# Binding a helical face of a HEPN domain

A surface that mixes exposed aromatic rings with charged side chains poses a chemical problem. A binder must cover the nonpolar parts while supplying partners for any polar groups it takes away from water. The site studied here, on a HEPN domain-containing protein from Synechococcales, was such a surface.

Target sequence: MNARPNAWLRQAENDLALAQLARDNGFLAQACYYASQAAEKGLKSALLELGEEPPHTHVLNDLVGRLKQNGLDTRALEALPLRSLSRMAIQSRYPMDATPPSELFDPEEADQALTTAGEVLTMLKALNQDRAS

Starting minibinder: SRRRRRRRRRRKRRVAEMAEEYLKQQLRDLRTALEMKRAELEDDDDDDDDDKEEIRRIIEDLEIMIDDVMDKLELVKQMLAQYQ

Modelled complex:
Amino acid sequence: MNARPNAWLRQAENDLALAQLARDNGFLAQACYYASQAAEKGLKSALLELGEEPPHTHVLNDLVGRLKQNGLDTRALEALPLRSLSRMAIQSRYPMDATPPSELFDPEEADQALTTAGEVLTMLKALNQDRAS
Amino acid sequence: SRRRRRRRRRRKRRVAEMAEEYLKQQLRDLRTALEMKRAELEDDDDDDDDDKEEIRRIIEDLEIMIDDVMDKLELVKQMLAQYQ
Repeated sequence: MNARPNAWLRQAENDLALAQLARDNGFLAQACYYASQAAEKGLKSALLELGEEPPHTHVLNDLVGRLKQNGLDTRALEALPLRSLSRMAIQSRYPMDATPPSELFDPEEADQALTTAGEVLTMLKALNQDRAS
Repeated sequence: SRRRRRRRRRRKRRVAEMAEEYLKQQLRDLRTALEMKRAELEDDDDDDDDDKEEIRRIIEDLEIMIDDVMDKLELVKQMLAQYQ
């Protein structure tokens, strides 16, 4: 893997690990945020592997669409609840005064965010291995 | 039990302390890489515009990653504050 995509994938894996740590420590909003960031950075890393400059977007399905346009089989990624994960990142980052972010998300939502982000990274690594072999 | 709760709390503290140290090292490494890449951009009148643009993209990546790591450090410090 080239240096630039490798650096972003490493950041994605670090974000997922931090999301799990945040979840374990009761920081549910931050867990959702960093799970979404992990997925986003992983998808951007995959675009960089294809020679594409990633767009500045927090909408995960837009990144998946770009991968599809570049010939990747994205059916498994498209089956994941990526719209929900993108929404969690926006809500956790831009809290309104009426509700603290820690009260917007329950443990099940954080656990689903972590699972979805983990599946994104696993699928991207598998797709990259298939291309390299 | 109180013993099991103490053990979980101590484990969580240690994991958070390891994460903090890892992030601090990552921040140092990123700052060093940024300095080196900025020097590359300034050093060579012979680089063509495409080479300089790639260096600028890497500089932008490093600046984003440094800001990200600083935000992650703030979160880990909040976790550690729970164990005071």

All structures and binding outcomes were computed, with none measured at the bench. Each trial edited the best design so far, called the incumbent, and was compared with it.

The binder's helix 2 ran from the target's R4 and W8, past D15 and K41, to a patch formed by L18, L21, F27 and Y34. Helix 1 lay alongside, reaching the target's N14, L21 and D24.

## The patch around F27 and Y34

Trial 1 made the edits K72->R/L75->E. The binder's K72 had formed a salt bridge with the target's D15, hydrogen-bonded to Q11 and rested on L18 and Y34, close to the like-charged K41. Its L75 had nestled among the target's L18, F27, Q30 and Y34. The prediction read as a large loss in affinity. In a shifted pose, R72 kept the bridge to D15, while E75 bonded to Y34 and paired with R93. These polar links probably could not replace leucine's packing, though the two edits were not separated.

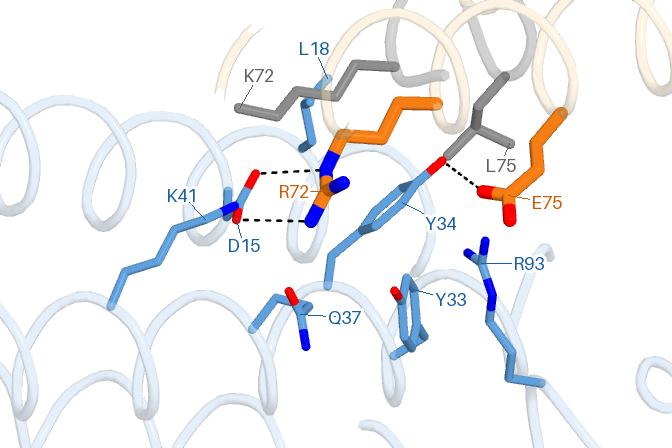
K72->R/L75->E near the target's D15, Y34 and R93, with old side chains in gray, new ones in orange and target residues in blue. In every panel, a dashed line is a polar contact in that particular model; some don't hold up in repeat predictions, and the text doesn't count them.

Trial 2 tested Q78->W, at a glutamine that had leaned on the target's F27. With this edit, the binder was expected to bind far less tightly. The tryptophan also reached F27, but the binder's L75 lost that ring and its M79 lost the target's A22. The bulky indole may have disturbed its neighbors' fit.

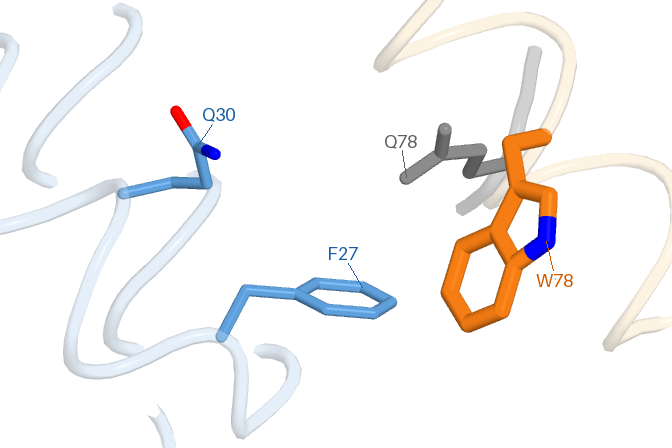
Q78->W beside the target's F27 and Q30.

## The stretch from R4 to K41

Trial 3 combined A19->L/D61->W. The binder's A19 had only grazed the target's L21, whereas D61 had paired with R4 and both hydrogen-bonded to and rested against W8. The edits appeared to compromise predicted binding severely. No reliable pose emerged, so new contacts could not be read. Removing a carboxylate with two polar partners was a plausible cause, but crowding by L19 could not be excluded.

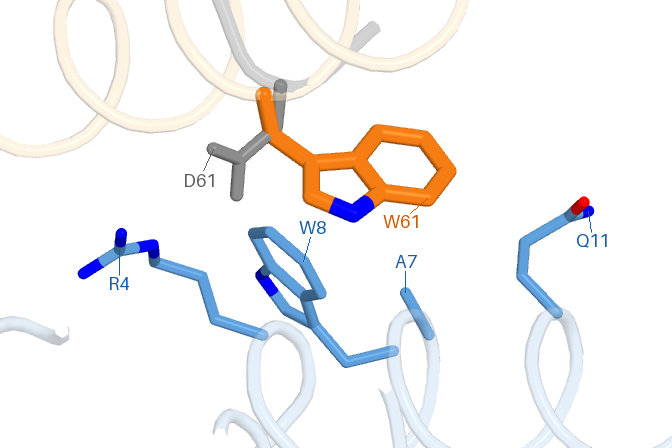
D61->W with the target's R4, A7, W8 and Q11.

Trial 4 introduced Q26->L/D68->Y. The binder's Q26 had brushed the target's Q11 and N14, and D68 had formed a salt bridge with K41. The modelled grip was greatly loosened, and the binder again could not be placed with confidence. A tyrosine may have been too large for the space beside K41, although the leucine could also have contributed.

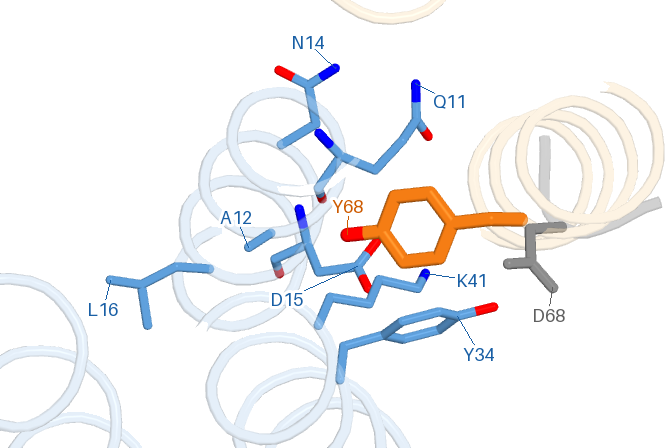
D68->Y, laid onto the earlier design's pose, near the target's Q11, D15, Y34 and K41.

Trial 5 made the single edit Q26->Y, at the same glutamine on the fringe of the target's Q11 and N14. The binding prediction came out much weaker than the incumbent's. The variant had no trustworthy pose, and the faint original contacts did not explain so large an effect.

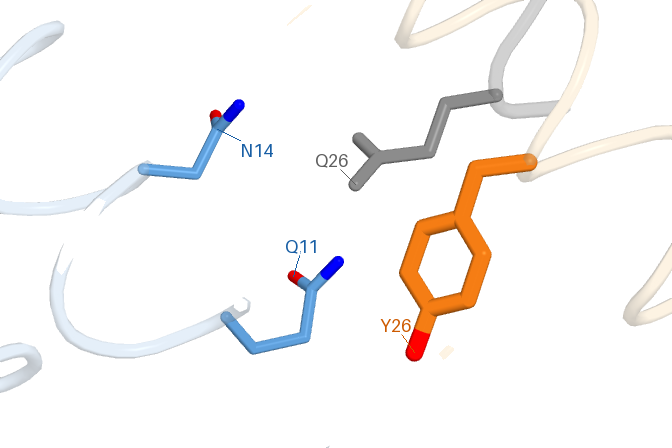
Q26->Y beside the target's Q11 and N14.

Trial 6 paired Y22->E/Q26->D. The binder's Y22 had lain against the target's N14 and hydrogen-bonded to it, with Q26 only skimming that area. The likely result was a large drop in affinity. E22 found no lasting partner, while D26 bonded to N14 and formed a salt bridge with the target's R10. Carboxylates are costly to strip of water, which may have offset the new bonds, but neither edit was tested alone.

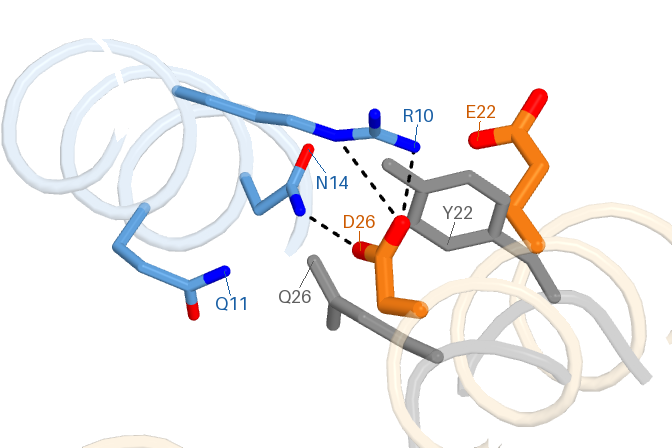
Y22->E/Q26->D near the target's R10, Q11 and N14.

## The ends of helix 2 and its neighboring helix

Trial 7 made R57->N/Q82->L. The binder's R57 had been in marginal contact with the target's R4 and E53, and Q82 had rested on F27. The edited binder was expected to bind less tightly. N57 remained marginal and L82 still lay on F27, so the contacts left the loss unexplained.

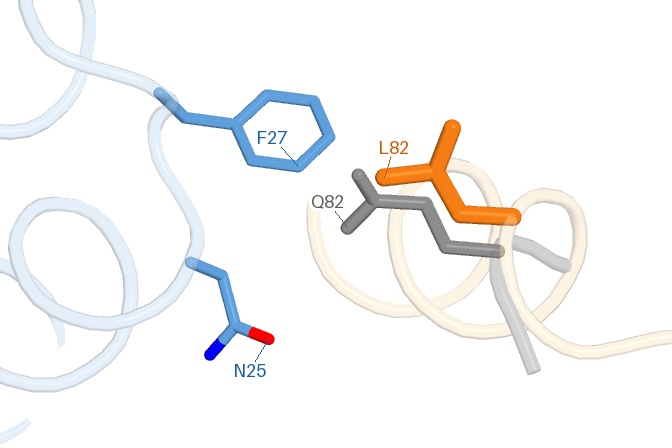
Q82->L beside the target's N25 and F27.

Trial 8 tested L30->F in helix 1, where the leucine had made no consistent contact with the target. In the model, the edit appeared to boost binding, and the variant became the incumbent. F30 reached the target's Q11. Elsewhere, the binder's D71 gained a salt bridge with R93, and K72 gave up its hydrogen bond to Q11. The longer, flat side chain probably covered surface that leucine could not reach.

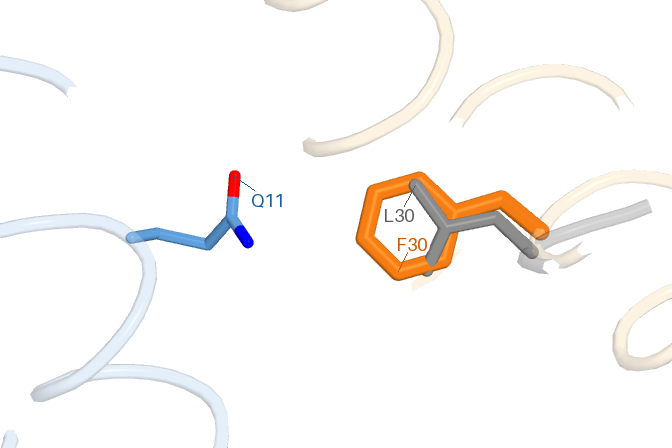
L30->F next to the target's Q11.

## Helix 2 along Y34, K41 and N25

Trial 9 altered the binder by L75->M, replacing the leucine seated among the target's L18, F27, Q30 and Y34. Its predicted hold became far looser. Methionine kept L18, Q30 and Y34 and reached A22, but lost F27, and the binder's Q82 lost a hydrogen bond to the backbone of N25. Hydrophobicity alone was apparently insufficient, and leucine's branched shape probably mattered.

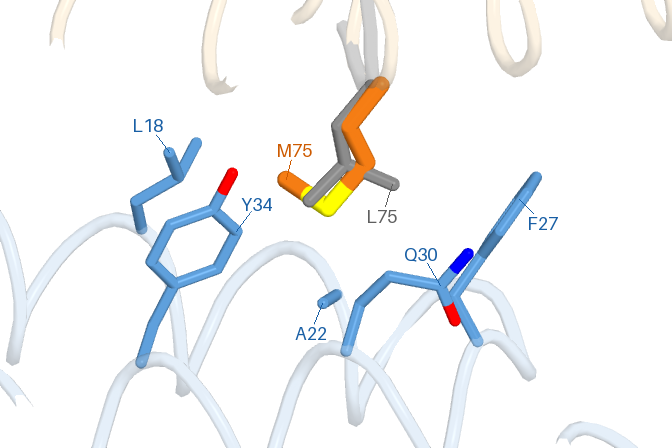
L75->M among the target's L18, A22, F27, Q30 and Y34.

Trial 10 made D68->Q, at the aspartate paired with the target's K41. Predicted binding was about unchanged, so the incumbent stayed. Q68 hydrogen-bonded to the same lysine, suggesting that a modest polar partner sufficed there without a full charge.

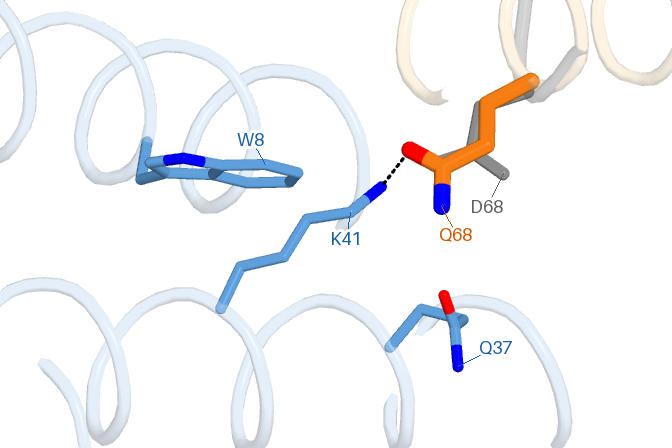
D68->Q with the target's W8, Q37 and K41.

Trial 11 tested Y83->N, at a tyrosine that had hydrogen-bonded to the target's N25. The calculation suggested no real difference in affinity, and the edit was not kept. Asparagine made the same link, although the binder's D71 lost its bridge to R93. The aromatic ring seemed to add little.

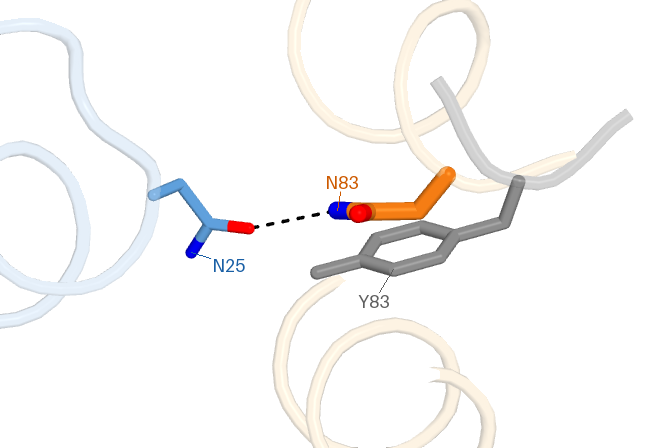
Y83->N beside the target's N25.

Trial 12 reversed a charge with K72->E. The lysine had paired with the target's D15 and lain across L18 and Y34, near K41. This binder was expected to bind much less tightly. E72 paired with K41 and touched Y33 and Y34, but now faced the like-charged D15. The pose shifted, and the binder's L75 came off L18 and F27. Exchanging one salt bridge for another had probably pulled the helix out of its seat.

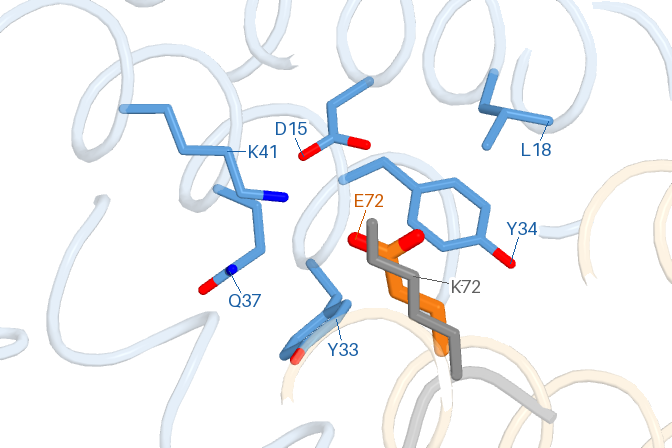
K72->E, with the old binder laid onto the new pose, near the target's D15, Y33, Y34 and K41.

Trial 13 made L75->R, again at the leucine enclosed by the target's L18, F27, Q30 and Y34. Modelled binding appeared to suffer badly. The arginine left that pocket for Y33, the backbone of S92 and the like-charged R93, while the binder's Q78 and M79 lost F27 and L21, respectively. A long, charged side chain was probably unable to settle in the largely nonpolar hollow.

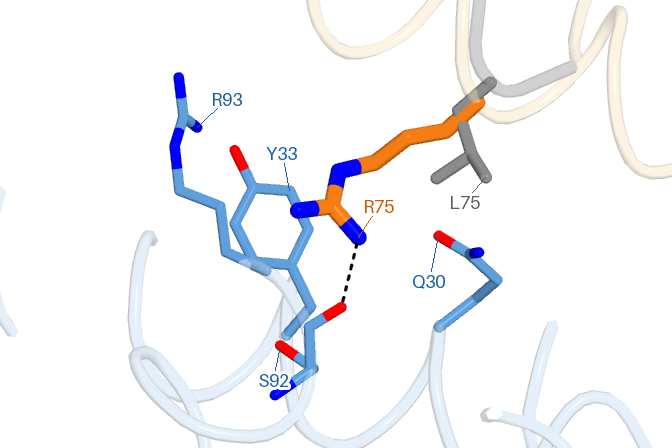
L75->R, with the old binder laid onto the new pose, near the target's Q30, Y33, S92 and R93.

Trial 14 changed the same pocket leucine by L75->D. The computed grip was loosened, plainly but less severely. Of the four pocket residues, D75 kept only Y34, to which it also hydrogen-bonded. Every replacement at this position had lost F27, which pointed to the importance of leucine's fit. The contacts did not show why aspartate cost less than methionine.

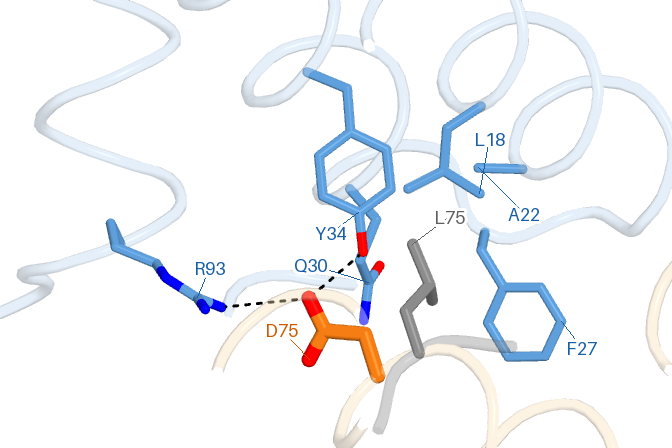
L75->D among the target's L18, F27, Y34 and R93.

## Around Q11, R93 and W8

Trial 15 combined Q26->Y/E54->Q. The binder's Q26 had skimmed the target's Q11 and N14, and E54 had just reached R4. The binding prediction was about level with the incumbent, which was retained. Y26 stayed peripheral and Q54 had no stable contact. The binder's Y22 let go of N14, while K72 gained hydrogen bonds to Q11 and N14, perhaps in compensation. Q26->Y had fared very differently in trial 5, but both F30 and Q54 were now present, so the cause of the difference was unresolved.

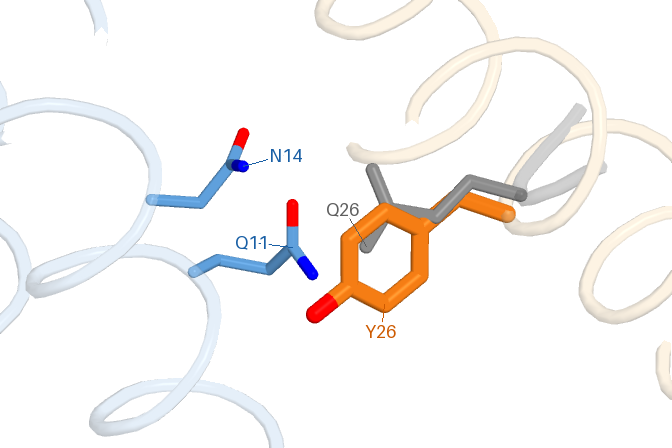
Q26->Y near the target's Q11 and N14.

Trial 16 tested D71->S, at the aspartate that bridged to the target's R93. Predicted affinity probably did not really change, and the edit was dropped. Serine merely brushed Y34. The bridge seemed dispensable, as trial 11 had also suggested.

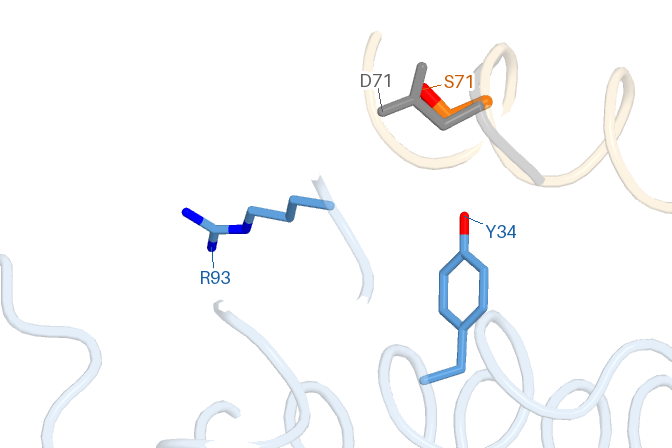
D71->S with the target's Y34 and R93.

Trial 17 made E54->D, shortening a side chain that had scarcely met the target's R4. The binder was expected to bind about as tightly, and the incumbent stood. D54 had no persistent contact, and the binder's D71 again lost R93. Position 54 probably lay too far out to matter much.

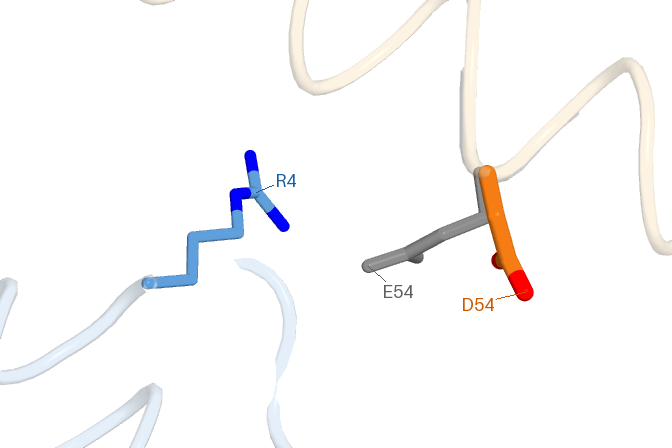
E54->D near the target's R4.

Trial 18 introduced V15->L/M65->F. The binder's V15 had rested on the target's L21, and M65 had covered A7, W8 and Q11. Together the edits appeared to strengthen predicted binding, and both were kept. F65 covered the same residues as methionine, while L15 only grazed L21. The binder's R57 now lay against R4, and K72 was no longer close to K41. A rigid ring beside W8 was a plausible source of the gain, but neither edit could be credited alone.

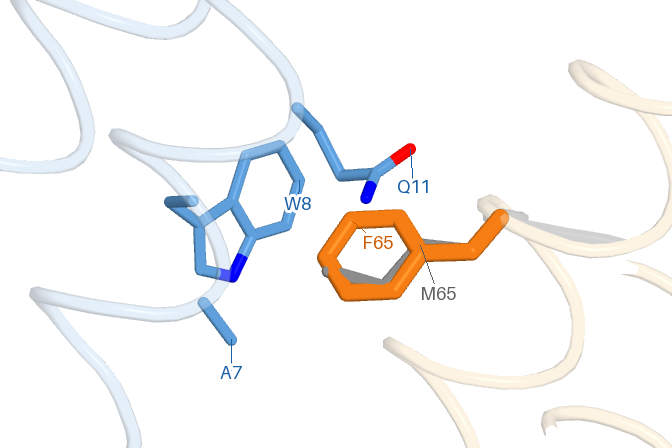
M65->F against the target's A7, W8 and Q11.

## The whole interface

The best design carried V15->L/L30->F/M65->F. It had a confidently modelled interface and was predicted to bind far better than the starting design.

Final sequence: SRRRRRRRRRRKRRLAEMAEEYLKQQLRDFRTALEMKRAELEDDDDDDDDDKEEIRRIIEDLEIFIDDVMDKLELVKQMLAQYQ

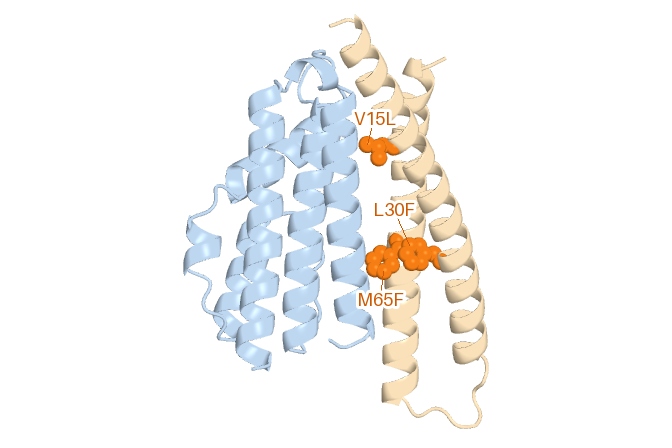
The final complex, with the target in pale blue, the binder in pale orange and side chains that differ from the start as orange spheres.

The predictions favored an interface carried mainly by helix 2. Its clearest requirement was leucine at binder position 75, among the target's L18, F27, Q30 and Y34, where methionine and charged residues all fared worse. Beside it, they favored lysine at 72, pairing with the target's D15 and lying across L18 and Y34. The binder's M79 and I64 added nonpolar cover on the target's F27 and W8, respectively, but were never varied. Aspartate at 61 suited the target's R4 and W8, though it was changed only alongside another edit.

The models also favored phenylalanine at binder position 30, over the target's Q11, and phenylalanine at 65 together with leucine at 15. Position 68 accepted either aspartate or glutamine opposite the target's K41, and positions 54, 71 and 83 tolerated the polar replacements tried.

The changes to avoid, according to the predictions, were replacing L75, reversing the charge at 72 and putting tryptophan at 78. Large aromatics at 61 and 68, and acids at 22 and 26, were suspect on the weaker evidence of paired edits. New salt bridges did not make up for disturbed packing around the target's L18, F27 and Y34.